User: What is the target, and what is its binding site like?

Expert: It is a bacterial DUF2591 domain-containing protein. The site spans strands bearing aromatic side chains, bordered by loops rich in acidic residues. No binder discussed here has been made or tested, so all structures and outcomes are computed predictions.

User: The target sequence is: MQNILVQTTKFPHVPEGDLERNNGSPGSAFAIWLSQKLSAMGLSCDEVCQEDYGWGFWIKSKEHTIWICVSYAADEDEDGKAISKPDSEPADWFVSVNFEDPMLLLKPWQWGRFKTGGEEQRRIASLLLDALQAEPEITVVRIE

The starting design, an 89-residue minibinder, is: GLLAEIFRYEPRLPAAARVPLERALRTANRYAANGGDPDEARELLRGILAIARDVAENAPPEEQVRRLRRHNRRLERRIMREAFSRPRQ

Could Arg69 to His with Arg88 to Met give the binder a tighter hold?

Expert: No, the predicted hold is looser. In the parent, meaning the best design so far, Arg69 on helix 4 forms a salt bridge with target Asp52, while loop residue Arg88 only grazes target Arg142. The mutant has no reliable pose, and the two edits' effects cannot be separated.

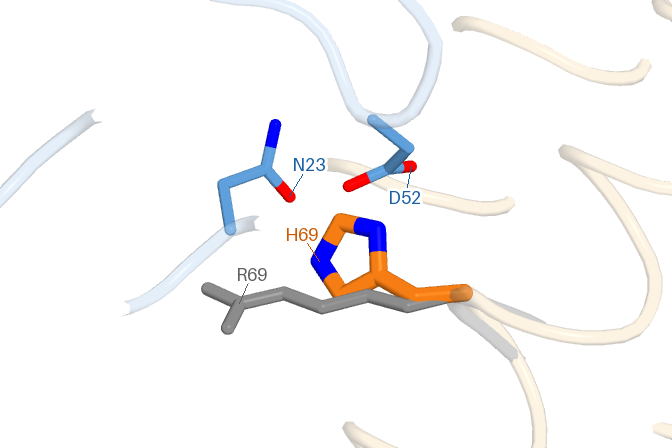
Arg69 to His, overlaid on the parent's pose near target Asn23 and Asp52, with the old side chain gray, the new one orange and target residues blue. Only one of the repeated predictions is pictured each time, with dashes for its possible hydrogen bonds; a bond that most other predictions lack is treated as absent in the text.

User: How would Arg30 to Asn with Asn34 to Leu change engagement with the target?

Expert: The pair is predicted to weaken it. Arg30 on helix 2 lies against target Asn98 and pairs with target Glu100, while loop residue Asn34 touches target Gln2. The mutant cannot be placed with confidence, and either edit could be responsible.

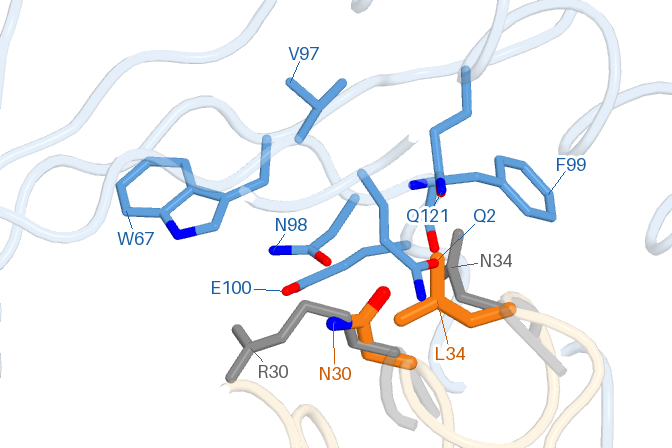
Arg30 to Asn and Asn34 to Leu, near target Gln2, Asn98 and Glu100.

User: Characterise the effect of Glu22 to Arg.

Expert: Strongly favourable: predicted binding improves greatly, and this mutant becomes the parent. Neither side chain at this helix 2 position keeps a steady target contact. Elsewhere, binder Asn34 gains packing and a backbone hydrogen bond at target Phe99, while binder Arg30 loses target Glu100. Direct contacts don't explain the gain, though swapping a negative charge for a positive one may suit this acidic site.

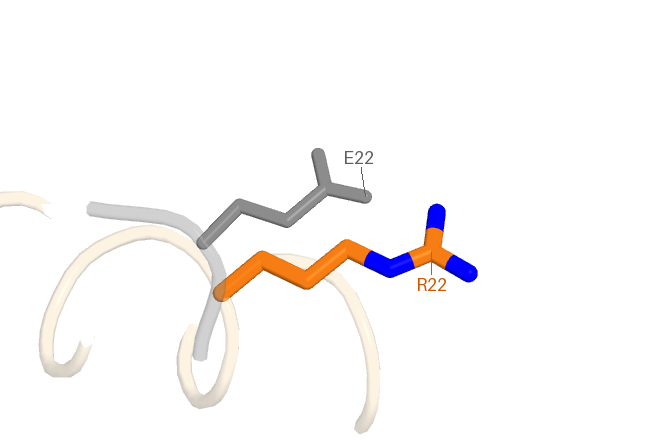
Glu22 to Arg, with no target residue close enough to draw.

User: Consider Arg73 to Lys. Does it raise, lower or preserve binding?

Expert: It roughly preserves predicted binding, so the parent stays. Arg73 on helix 4 rests against target Asp52 and Tyr53 and hydrogen-bonds to the target's Gly80 backbone. Lysine keeps only the Asp52 contact, and binder Arg69 loses its salt bridge, apparently at little cost.

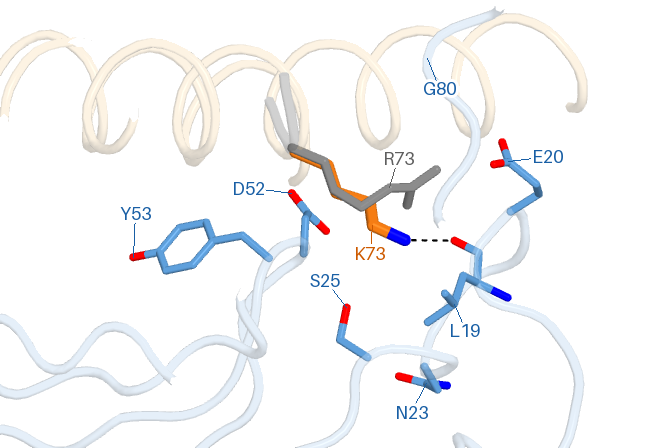
Arg73 to Lys, near target Asp52, Tyr53 and Gly80.

User: True or false: Arg30 to Leu would boost affinity.

Expert: False; predicted affinity falls sharply. In this parent, Arg30 hydrogen-bonds to target Tyr53 and lies against target Trp67 and Asn98. Leucine's side chain cannot make that bond, but without a dependable pose for the mutant, the cause is uncertain.

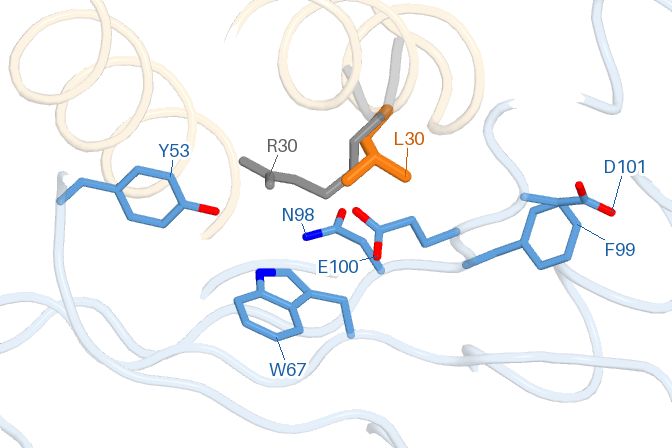
Arg30 to Leu, overlaid on the parent's pose near target Tyr53, Trp67 and Asn98.

User: How does a mutant with Arg30 to Thr and Asn34 to Leu fare against the parent?

Expert: Far worse in the prediction, with no trustworthy pose. Threonine lacks arginine's reach toward target Tyr53, and leucine lacks the amide with which Asn34 can bond to the target's Phe99 backbone. Either loss might matter here.

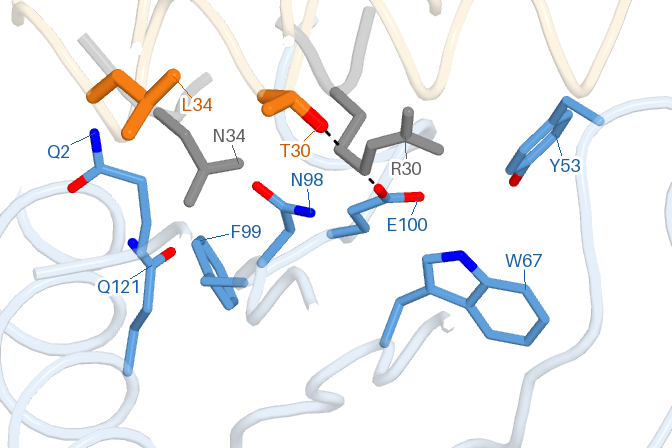
Arg30 to Thr and Asn34 to Leu, near target Tyr53, Trp67 and Phe99.

User: Could Phe84 to Ile tighten the binder's hold?

Expert: No, the modelled hold is much looser. Phe84 on helix 4 nestles among target Asn3, Ile4, Leu5, Phe94, Arg142 and Glu144, and its backbone hydrogen-bonds to that arginine. The mutant finds no convincing placement, suggesting that a smaller, branched side chain cannot replace the broad ring.

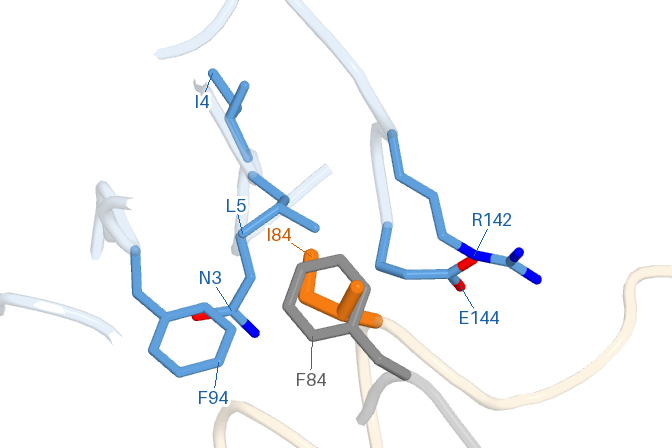
Phe84 to Ile, near target Leu5, Phe94 and Arg142.

User: What would Arg30 to Asn with Ala33 to Tyr do to engagement?

Expert: They are expected to weaken it greatly. In the parent, Arg30 reaches target Tyr53, Trp67 and Asn98, while Ala33 on helix 2 just brushes target Phe99 and Phe114. Asparagine may lose contacts and tyrosine may crowd the interface, but no reliable pose emerges to check either idea.

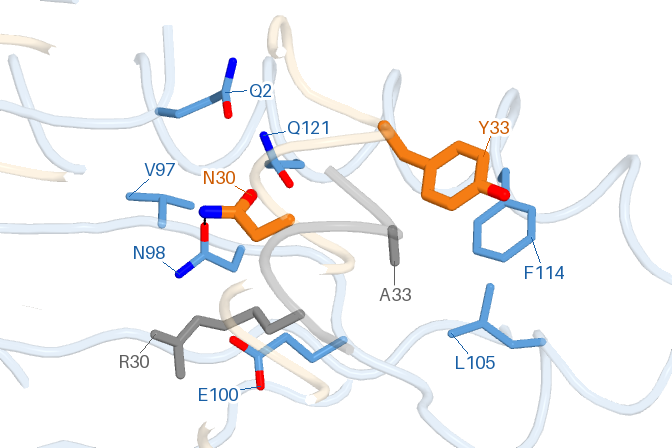
Arg30 to Asn and Ala33 to Tyr, near target Asn98, Glu100 and Phe114.

User: What is the effect of the binder edit Glu76 to Ile?

Expert: Unfavourable: computed binding suffers. Both side chains at this helix 4 position lie against target Tyr53. Binder Arg26 loses its contact with target Trp58, although new salt bridges appear elsewhere. These mixed changes don't explain the decline, but a hydrophobic replacement for the acid is evidently not enough.

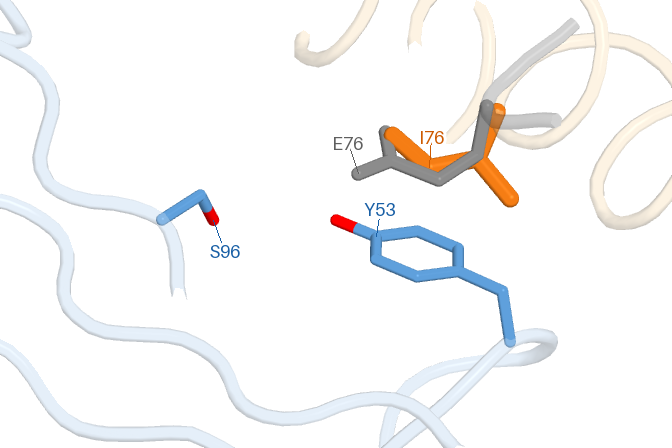
Binder Glu76 to Ile, near target Tyr53 and Ser96.

User: Does the binder edit Glu76 to His raise, lower or preserve binding?

Expert: It raises predicted binding, and His76 joins Arg22 in the parent. Histidine keeps the contact with target Tyr53 and adds a hydrogen bond to target Ser71. Binder Arg30 also gains salt bridges to target Glu51 and Glu100, as binder Arg26 loses its Glu51 bridge. A polar ring probably suits this spot because it can both pack and hydrogen-bond.

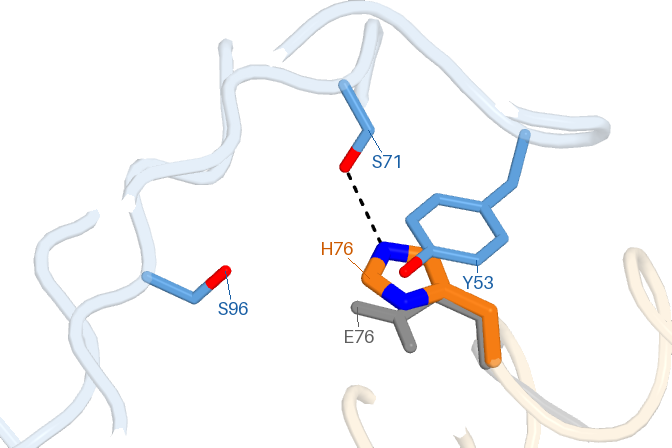
Binder Glu76 to His, near target Tyr53, Ser71 and Ser96.

User: True or false: Thr27 to Ile with Arg73 to Asn would increase affinity.

Expert: False; predicted affinity stays about level, and neither edit is kept. On helix 2, Ile27 settles against target Tyr53, which threonine only skims. Asn73 retains Tyr53 but gives up target Asp52 and Gly80. The gain and losses may offset each other.

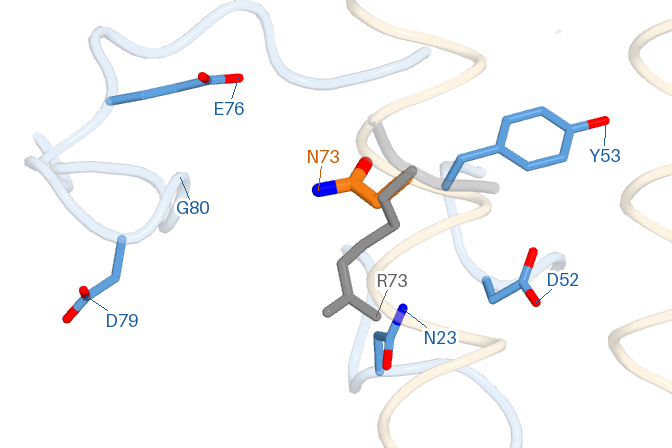
Arg73 to Asn, near target Asp52, Tyr53 and Gly80.

User: Briefly, how does Arg70 to Lys with Arg77 to Gln compare with the parent?

Expert: It is predicted to fare about equally, so the parent stands. On helix 4, Lys70 drops arginine's contact with target Asp79, and Gln77 reduces a salt bridge with target Glu76 to a glancing touch. These contacts with the acidic loop seem dispensable.

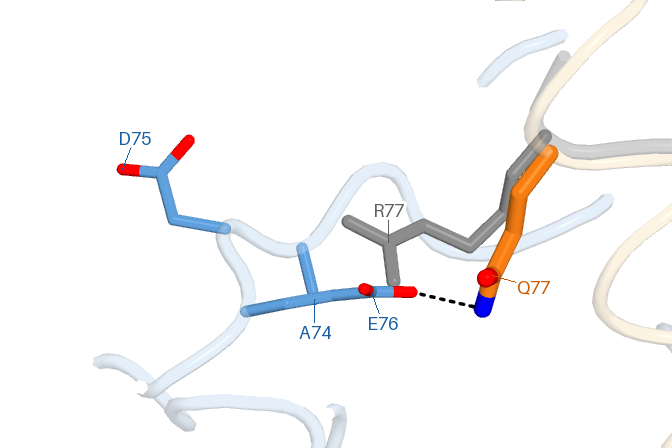
Arg77 to Gln, near target Ala74, Asp75 and Glu76.

User: Could Arg23 to Ala give a tighter hold?

Expert: No, the computed hold stays similar, and the edit is left behind. Arg23 on helix 2 lies against target Glu51 and pairs with target Asp52, whereas alanine hardly reaches either. Binder Arg26 picks up a salt bridge to Glu51, which may compensate.

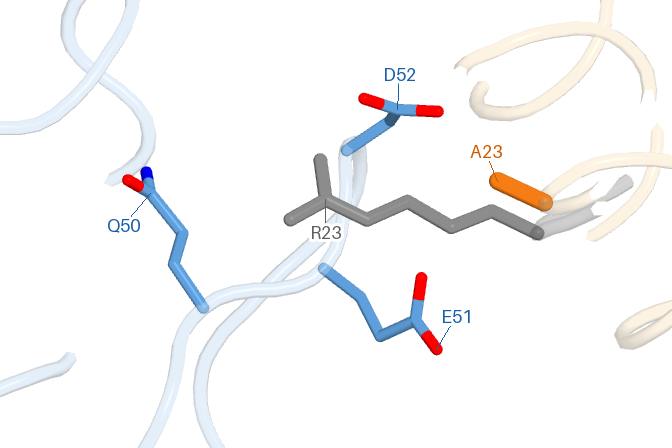
Arg23 to Ala, near target Gln50, Glu51 and Asp52.

User: How would Arg69 to Asn change engagement?

Expert: It weakens predicted engagement. Arg69 touches target Asn22 and forms a salt bridge with target Asp52; asparagine merely rests against Asp52. Binder Arg30 and Asn72 also lose their bonds to target Glu51. Since the Arg69 bridge vanishes harmlessly in the Arg73 mutants, the cost may come from shorter reach and these wider shifts.

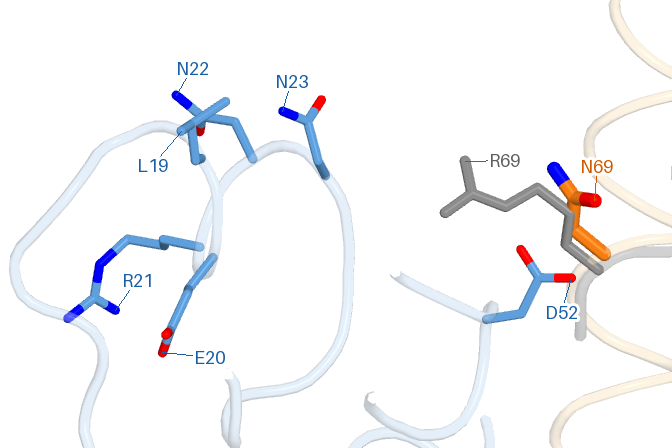
Arg69 to Asn, near target Asn22, Asn23 and Asp52.

User: Characterise Asn72 to Gln together with Met80 to Gln.

Expert: Very unfavourable: modelled binding suffers badly, with no dependable pose. On helix 4, Asn72 hydrogen-bonds to target Glu51 and Asp52, and Met80 sits against target Asn3 and Phe94. A longer amide could misalign those bonds, and a polar replacement for methionine could spoil the packing, but neither edit is seen alone.

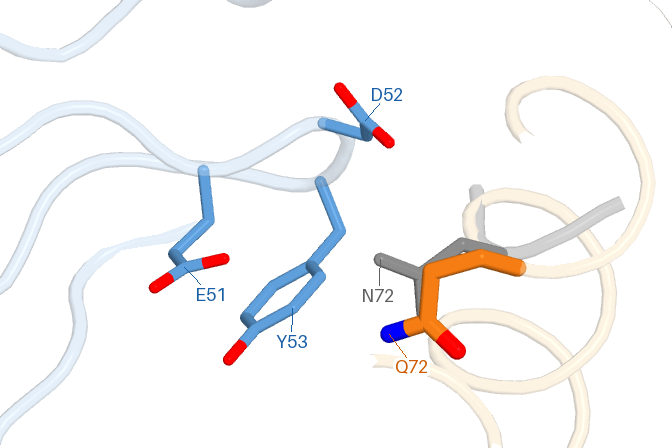
Asn72 to Gln, near target Glu51, Asp52 and Tyr53.

User: Consider His76 to Asp. Does binding rise, fall or hold steady?

Expert: It is predicted to fall steeply. Aspartate still touches target Tyr53 but loses the hydrogen bond to target Ser71, and binder Arg30 and Asn72 lose their bonds to target Glu51. A short, negative side chain plausibly fits poorly beside an aromatic ring in acidic surroundings.

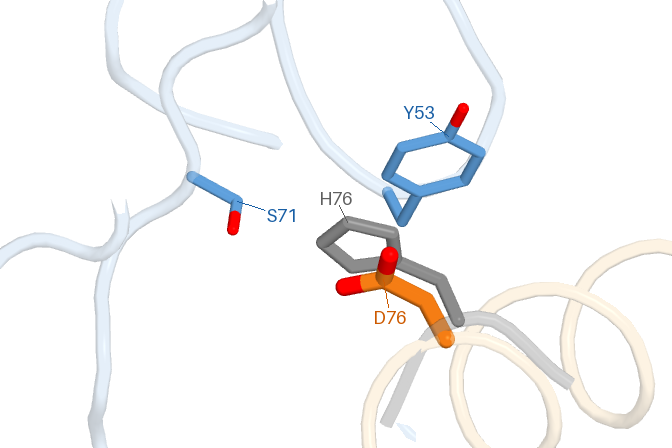
His76 to Asp, near target Tyr53 and Ser71.

User: True or false: Arg77 to Lys would boost affinity.

Expert: False; expected affinity stays level, and the parent keeps arginine. Lysine still lies against target Glu76 but trades the salt bridge for a hydrogen bond to the target's Ala74 backbone. As the glutamine mutant also suggests, this position seems tolerant.

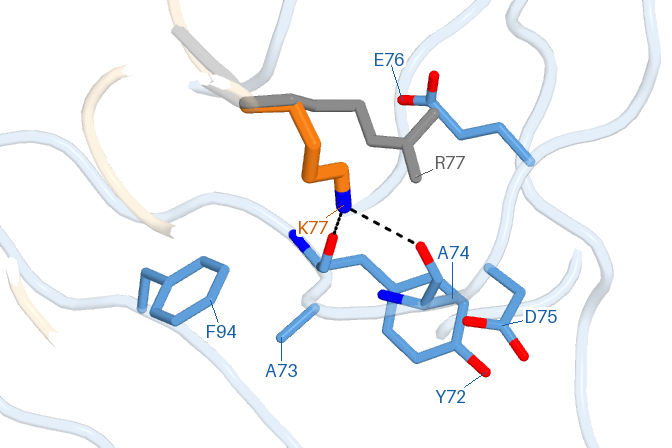
Arg77 to Lys, near target Ala74 and Glu76.

User: How does a mutant with Arg30 to Leu and Arg70 to His fare against the parent?

Expert: It fares better in the prediction and becomes the parent. Leu30 stays against target Trp67 and Glu100, without arginine's salt bridges or its hydrogen bond to target Tyr53. His70 lets go of target Asp79. Meanwhile, binder Arg26 gains a salt bridge to target Glu51 and contacts with target Trp58 and Trp67, perhaps taking over part of Arg30's role.

The same leucine does far worse in the earlier parent. The two mutants differ by His70 and His76, so one or both apparently make it acceptable, and neither new edit can take sole credit.

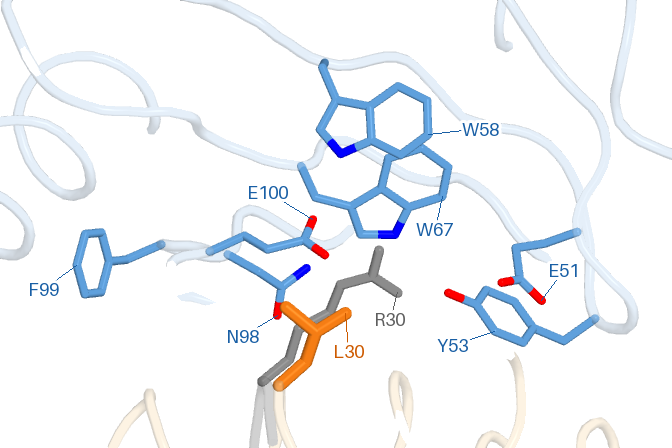
Arg30 to Leu, near target Glu51, Trp58, Trp67 and Glu100.

User: Which design is best overall?

Expert: The one carrying Glu22 to Arg, Arg30 to Leu, Arg70 to His and Glu76 to His. It is predicted to bind far better than the starting design, with a confidently modelled interface.

Its sequence is: GLLAEIFRYEPRLPAAARVPLRRALRTANLYAANGGDPDEARELLRGILAIARDVAENAPPEEQVRRLRHHNRRLHRRIMREAFSRPRQ

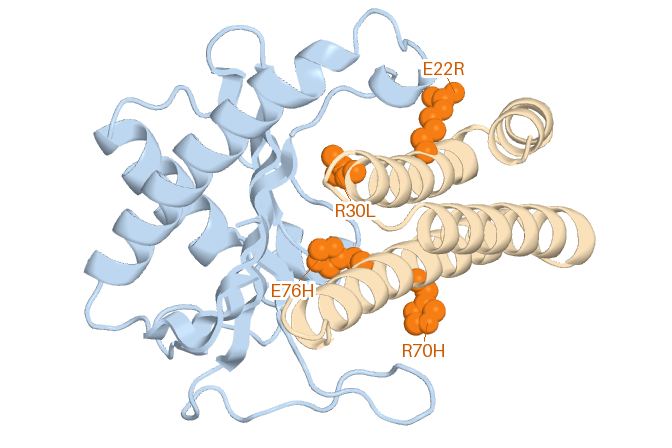
The whole final complex, with the target pale blue, the binder pale orange and side chains that differ from the start as orange spheres.

User: What does this target want from a binder?

Expert: The predictions favour a positively charged face on helices 2 and 4, combined with close packing against the target's aromatic residues. On helix 4, they favour a broad ring at 84 beside target Leu5 and Phe94, a hydrogen-bonding histidine at 76 by target Tyr53 and Ser71, and a long arginine at 69 by target Asp52. The short amide of Asn72 and the hydrophobic Met80 look worth keeping, though the evidence covers them only as a pair.

On helix 2, arginine is preferred to glutamate at 22 even without a steady contact, and Arg26 bridges target Glu51 and Glu100. Just beyond, Asn34 bonds to the target's Phe99 backbone. Position 30 depends on context, with leucine favoured only in the design that also has both histidines. Binder positions 23, 70, 73 and 77 appear more forgiving.

The predictions argue against isoleucine at 84, an acid or isoleucine at 76, and asparagine at 69. They also caution against assuming that an edit behaves alike in every parent.